# Designing a minibinder against a Mycobacteriaceae tryptophanase

The target is a protein annotated as tryptophanase from Mycobacteriaceae, possibly a single domain of it.

Target sequence: MKATDRPRESTLAWDLIDHVREHLTDGERNTAFIALGVEDYPPVFRCVLEVVVRERISLPEEMVGQLRGWLEDYDRHRDFGTILARALGEPSS

The binder is a 70-residue minibinder that starts as: SELARIILTIEQYYDILAQHERAVALLAELEESGADGEEIQETKDKIALIEVMAPIAKAAIEKRIARYLQ

This is the structural model for those sequences.
Amino acid sequence: MKATDRPRESTLAWDLIDHVREHLTDGERNTAFIALGVEDYPPVFRCVLEVVVRERISLPEEMVGQLRGWLEDYDRHRDFGTILARALGEPSS
Amino acid sequence: SELARIILTIEQYYDILAQHERAVALLAELEESGADGEEIQETKDKIALIEVMAPIAKAAIEKRIARYLQ
């Protein structure tokens, strides 16, 4: 992970959790807040996206843009591209 | 705000402590009742996980407070 991404990753991760927090199970909440506490943000993003798909939550366009920017790294795109597409309701790709 | 994030992290820490208390109480009940060994082991595994998580959550709070007060 690139060190220059951390302030933007941190803000995005906290904003995403705040957006979906009423929908988190106890296990999801424990996992997400531990990851936030140790500043390990990819697990937070995966947790939120899975909750968004499950609960059909609408993400604000600003957050979508920030997530797409976060995915510009090849390894992140490979690991998260499919779940992001599902979270946004995209029919294919 | 960073203060709001600290408050949420503290709230989650105390929720983890409450989860631990309930799991320990449940384990005691299960052992006294002679419950199924799988259920007892699942409860022990949950307690072990919480006992790993709790100090990590506490340390994260302390680090955030220290940075906030700089």

The target site is mostly helical. It comprises Ser10, Thr11 and Trp14, a polar stretch of Asp26, Arg29, Asn30 and Thr31, a nonpolar patch of Phe33, Ile34, Gly37 and Val38, and Glu39 in a loop.

Binding has not been measured, and every structure and outcome here comes from a structure prediction model. Each candidate is compared with its parent, the best design up to that point.

## 1. R64E and R67Y

Together, R64E and R67Y lower predicted affinity. In the parent's second helix, Arg64 rests on target Trp14 and Arg67 forms a salt bridge with target Glu39. The candidate cannot be placed reliably. Losing positive charge near Glu39 is a plausible cause, though the substitutions are not separated.

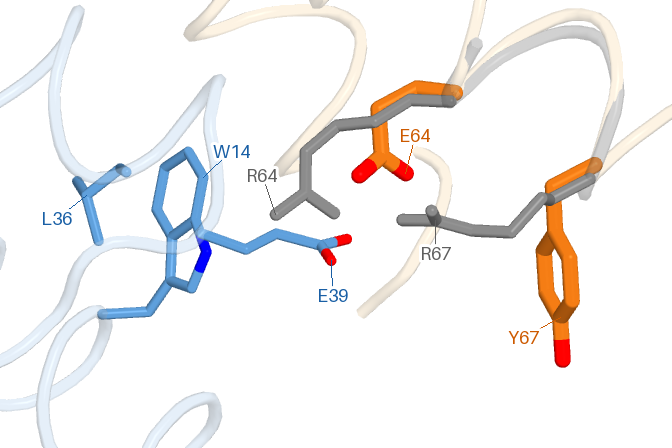
R64E and R67Y overlaid on the parent's pose, with old side chains gray, new ones orange and target Trp14, Leu36 and Glu39 blue. Throughout, dashed lines are the polar contacts of just the one model drawn; the text goes by what most predictions agree on, which may be fewer bonds.

## 2. L8A and M53D

With L8A and M53D, predicted affinity is higher, and this candidate becomes the parent. In the binder's first helix, Leu8 only grazes target Arg21 and Phe33, whereas Ala8 sits against Trp14. In the second, Asp53 keeps methionine's contact with target Ile34 but loses Asn30. The smaller alanine may fit Trp14 better, but either substitution could supply the gain.

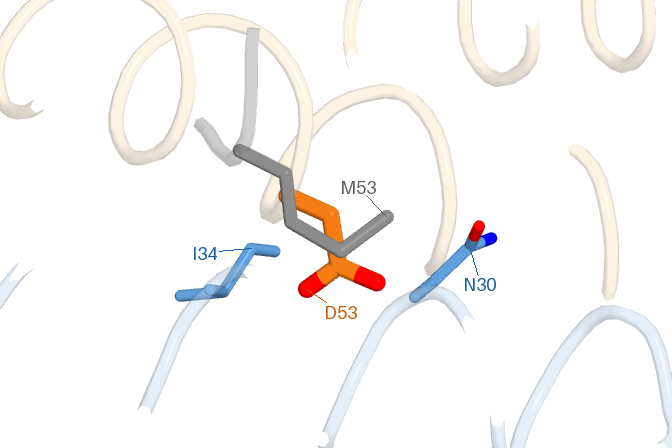
M53D beside target Asn30 and Ile34.

## 3. T9Y and Q19K

T9Y with Q19K gives much lower predicted affinity. On the parent's first helix, Thr9 brushes target Trp14, while Gln19 lies against Asp26 and hydrogen-bonds to Asn30. No dependable binding mode remains. Tyrosine may crowd the interface, or lysine may be a poor replacement for the amide.

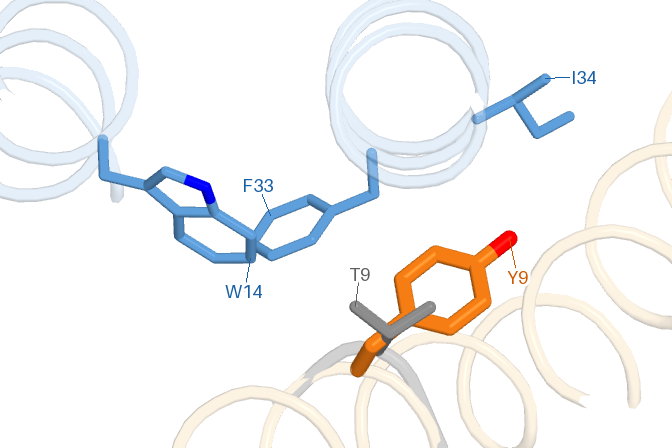
T9Y overlaid on the parent's pose, near target Trp14, Phe33 and Ile34.

## 4. R5F

R5F sharply lowers predicted affinity. Arg5, early in the binder's first helix, hydrogen-bonds to target Ser10 and lies on Trp14; with phenylalanine, the binder's placement is uncertain. An aromatic ring could cover tryptophan, but lacks the hydrogen-bond donors and charge that may matter here.

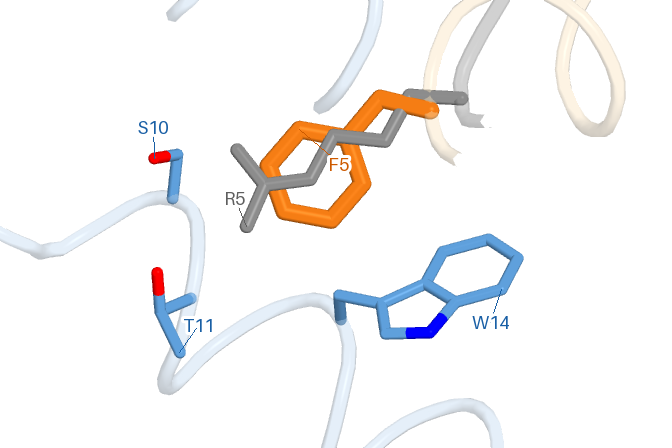
R5F near target Ser10, Thr11 and Trp14.

## 5. K46Q

K46Q leaves predicted affinity about the same, so the parent stays. Lys46, on the binder's second helix, hardly reaches target Asp26, and glutamine makes no lasting contact. The charge seems too peripheral to contribute much.

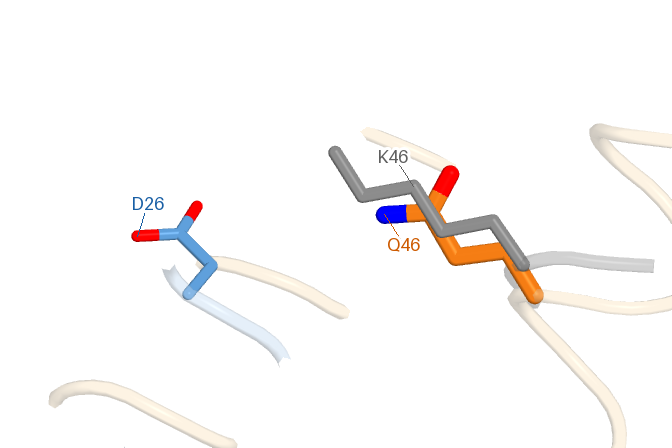
K46Q and target Asp26.

## 6. R64N

R64N raises predicted affinity and is carried forward. In this parent, Arg64 lies over target Gly37 and pairs with Glu39. Asn64 instead hydrogen-bonds to the Gly37 backbone, which the absence of a side chain leaves accessible to a short amide. Binder Thr9 also gains contact with target Trp14 while binder Ile56 eases off Ile34, so a shift in seating may contribute.

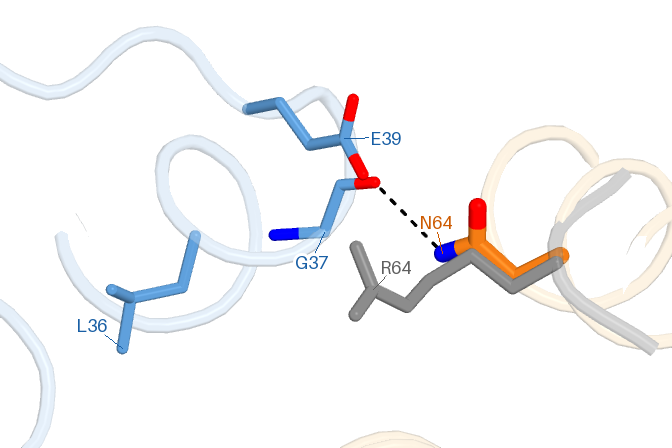
R64N beside target Leu36, Gly37 and Glu39.

## 7. D53Q

After D53Q, predicted affinity is higher, making this the new parent. Binder Gln53 keeps aspartate's contact with target Ile34 and adds a hydrogen bond to Asn30. The longer, neutral side chain probably suits this boundary between nonpolar and polar surface.

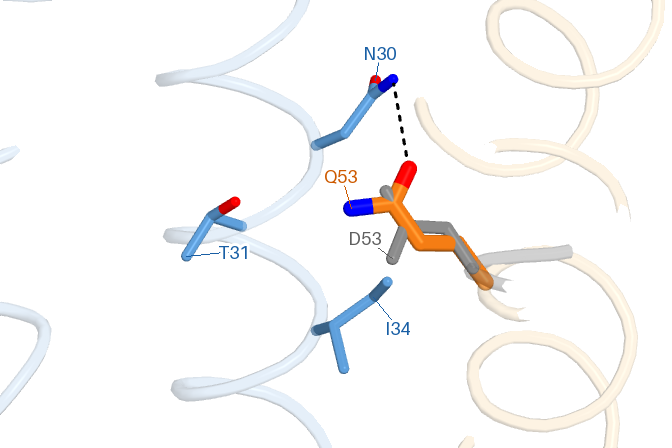
D53Q with target Asn30, Thr31 and Ile34.

## 8. R22V

With R22V, predicted affinity is essentially unchanged, and the substitution is not kept. Arg22, on the binder's first helix, only skims target Asp26, and valine has no stable partner, so apparently little is lost.

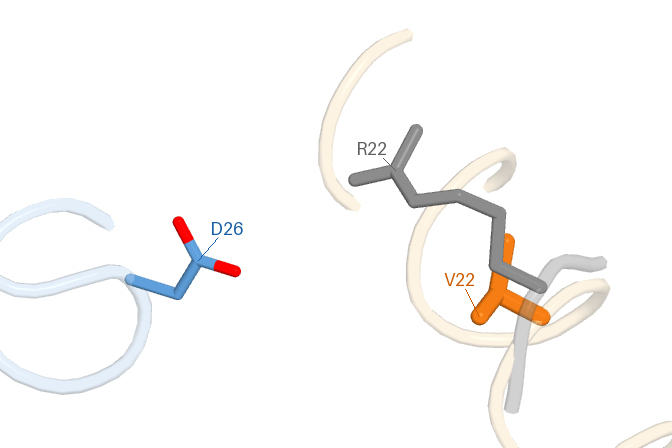
R22V and target Asp26.

## 9. R5M and I16N

Combining R5M and I16N makes predicted affinity much lower. The parent's Arg5 engages target Ser10 and Trp14, and its Ile16 rests on Asn30; the candidate has no convincing placement. Methionine cannot replace arginine's hydrogen bond, and asparagine offers less packing surface than isoleucine. Either may contribute.

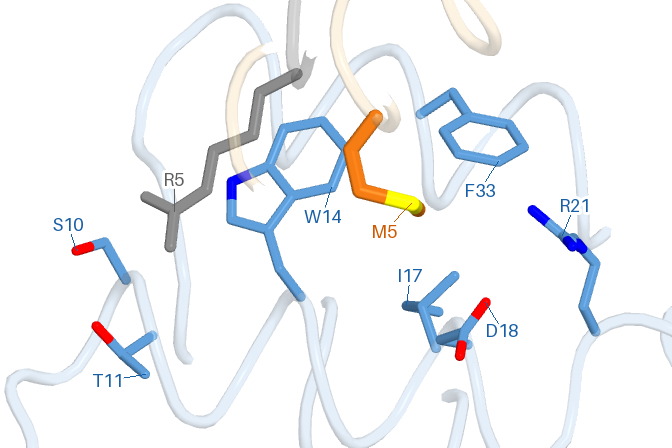
R5M among target residues including Ser10, Thr11 and Trp14.

## 10. Q12Y and N64E

For Q12Y with N64E, predicted affinity is lower. Gln12, in the binder's first helix, hydrogen-bonds to target Arg29 and Asn30 and lies against Arg29 and Phe33. Tyrosine retains these contacts except the Arg29 bond. Binder Glu64 gives up the bond to target Gly37 and merely grazes Trp14.

Elsewhere, binder Ile16 and Ala60 lose their packing. New salt bridges from binder Glu11 and Arg22 to target Arg21 and Asp26, and renewed contact of Ile56 with target Ile34, do not compensate.

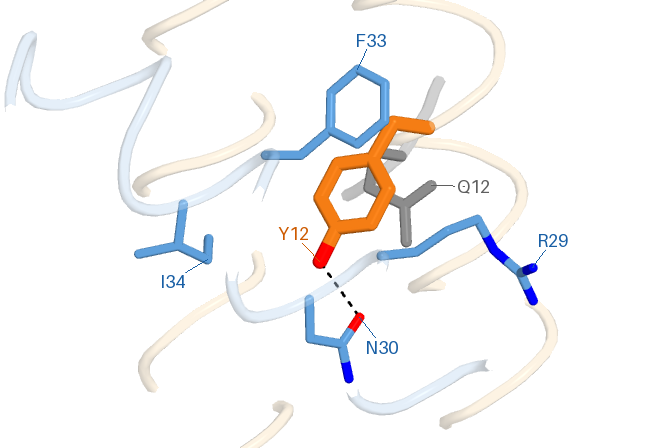
Q12Y near target Arg29, Asn30, Phe33 and Ile34.

## 11. Q12Y

On its own, Q12Y gives far lower predicted affinity. Binder Tyr12 still touches target Arg29 and Phe33 but loses glutamine's hydrogen bonds, and binder Thr9 leaves Trp14. Packing alone seems insufficient here. The milder drop in candidate 10 suggests that N64E softens the effect of this tyrosine.

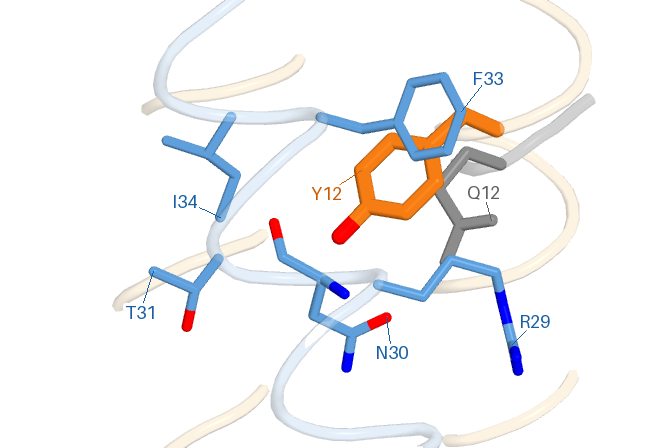
Q12Y with target Arg29, Asn30, Thr31, Phe33 and Ile34.

## 12. R5M and Q53H

R5M plus Q53H lowers predicted affinity greatly. The substitutions remove the binder side chains that bond to target Ser10 and Asn30 and cover Trp14 and Ile34, and no trustworthy complex emerges. Losing Arg5 could be enough, so histidine's own effect is unknown.

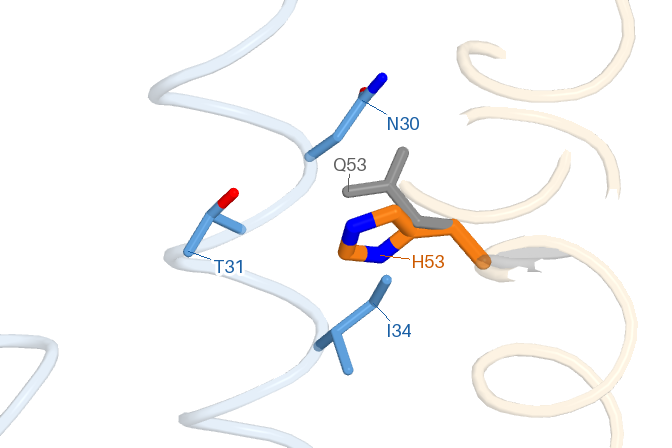
Q53H overlaid on the parent's pose, near target Asn30, Thr31 and Ile34.

## 13. Q53V

With Q53V, predicted affinity is far lower. Binder Gln53 spans target Asn30 and Ile34, whereas the valine candidate has no clear binding mode. The missing hydrogen bond is unlikely to explain everything, since methionine and aspartate manage without it. Valine's short, beta-branched shape may reach Ile34 poorly or strain the helix.

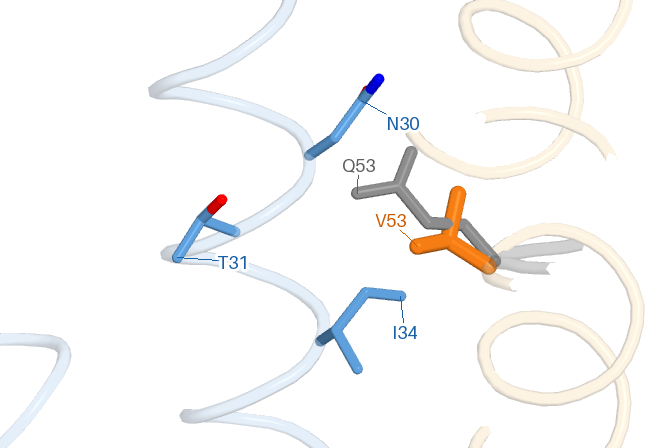
Q53V beside target Asn30, Thr31 and Ile34.

## 14. R5V

R5V results in much lower predicted affinity. The binder can no longer be positioned with confidence. Valine cannot reproduce arginine's bond to target Ser10 and is probably too short to lie across Trp14.

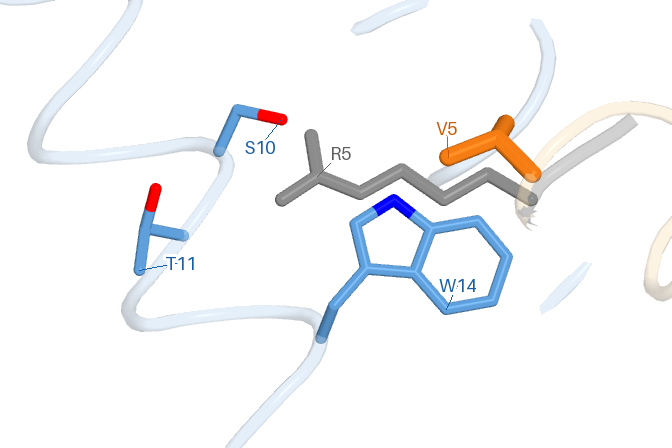
R5V near target Ser10, Thr11 and Trp14.

## 15. Q12S and N64S

When Q12S and N64S are combined, predicted affinity is far lower. Binder Ser12 keeps only the contact with target Phe33, Ser64 finds no steady partner in place of Gly37, and Thr9 comes off target Trp14. Serine is polar but apparently lacks the amides' reach. How the loss divides between the substitutions is unresolved.

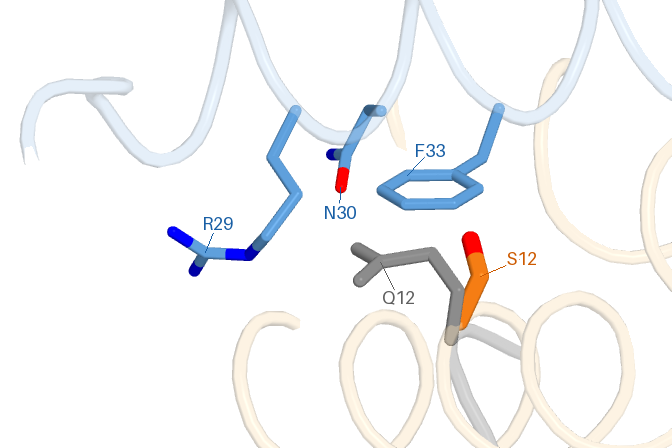
Q12S with target Arg29, Asn30 and Phe33.

## 16. A8V

A8V makes little difference to predicted affinity, and alanine stays. Binder Val8 keeps the contact with target Trp14 and adds Phe33, but binder Gln12 loses its bond to Asn30. These changes may cancel.

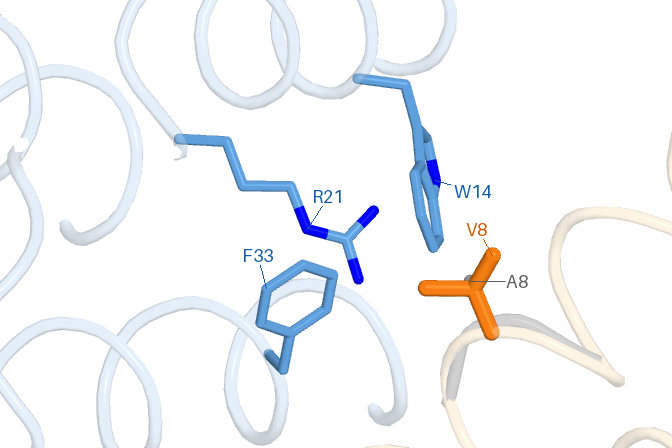
A8V near target Trp14, Arg21 and Phe33.

## 17. A57S

With A57S, predicted affinity holds about level, and the parent is retained. Ala57, in the binder's second helix, sits against target Ile34, which serine scarcely touches. Binder Thr9 also loses contact with target Trp14, suggesting that both contacts are secondary.

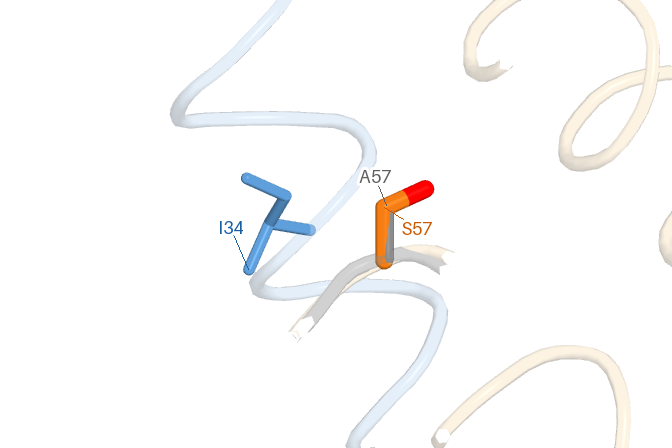
A57S beside target Ile34.

## 18. Q12F

Q12F lowers predicted affinity. The ring contacts target Arg29, Asn30, Phe33 and Ile34 but cannot form glutamine's hydrogen bonds. Binder Ile16 and Gln19 lose packing on target Asn30 and Asp26, binder Ile56 gains it on Ile34, and Lys63 replaces Asn64 in bonding to target Gly37. Broader packing apparently does not repay the lost polar contacts.

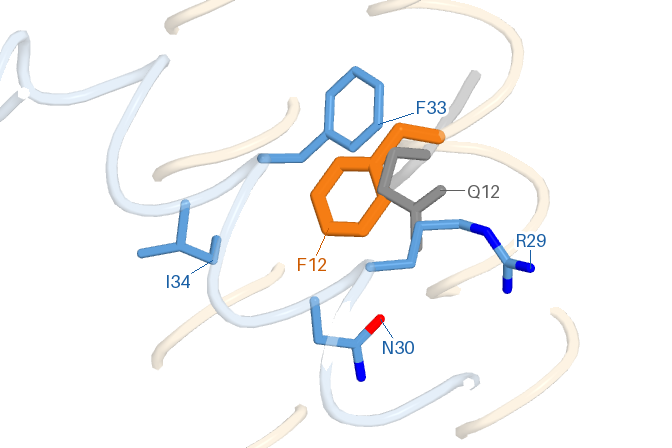
Q12F among target Arg29, Asn30, Phe33 and Ile34.

## 19. I56Y and A60M

I56Y and A60M together give much lower predicted affinity. On the binder's second helix, Tyr56 presses on target Ile34, which isoleucine only grazes, and Met60 meets Val38 in place of Gly37. Binder Gln12 loses its bond to target Arg29, although binder Asp15 also moves away from the like charge of Asp26. Bulk at either position may displace the first helix.

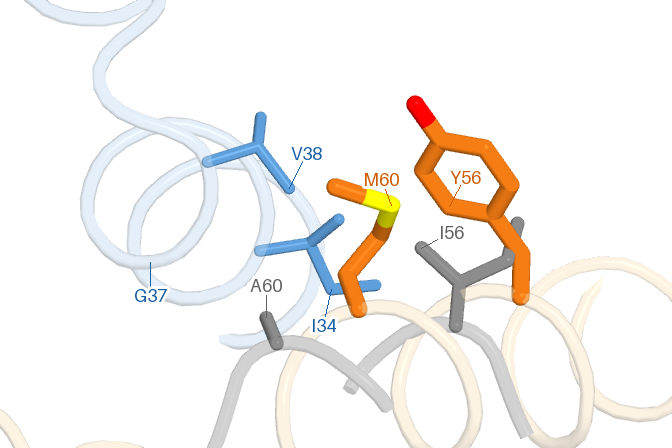
I56Y and A60M near target Ile34, Gly37 and Val38.

## The best design

Candidate 7 ranks best overall, with far higher predicted affinity than the start. Its net substitutions are L8A, M53Q and R64N, and its interface is modelled with confidence.

Final sequence: SELARIIATIEQYYDILAQHERAVALLAELEESGADGEEIQETKDKIALIEVQAPIAKAAIEKNIARYLQ

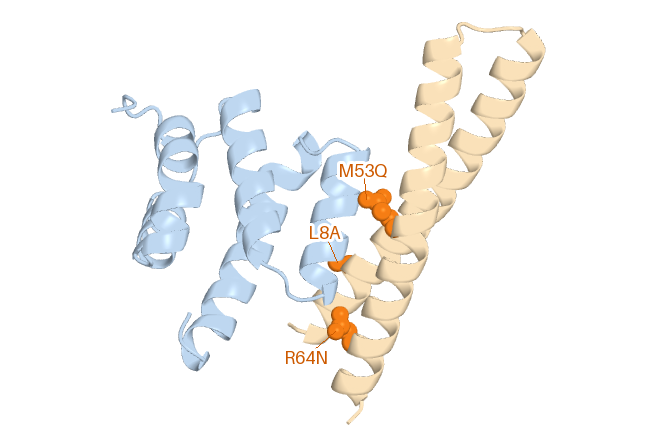
The final complex, with the target pale blue, the binder pale orange and side chains that differ from the start as orange spheres.

## What this target wants from a binder

On the binder's first helix, the predictions favor arginine at position 5, against target Ser10 and Trp14, and a small nonpolar residue at 8. They favor glutamine at 12, whose bond to target Arg29 appears more important than its bond to Asn30. Binder Asp15 pairs with Arg29, while Ile16 and Gln19 meet Asn30, though none is tested alone.

On the second helix, they favor glutamine at 53, spanning target Asn30 and Ile34, and asparagine at 64 for the Gly37 backbone. Keeping binder Ala60 over Gly37 and Arg67 beside Glu39 looks prudent, on evidence from paired substitutions only. Positions 22, 46 and 57 tolerate the changes tried.

The predictions argue against nonpolar replacements for Arg5, aromatic rings at 12, valine at 53, shortening 12 and 64 together to serine, and enlarging 56 and 60 together.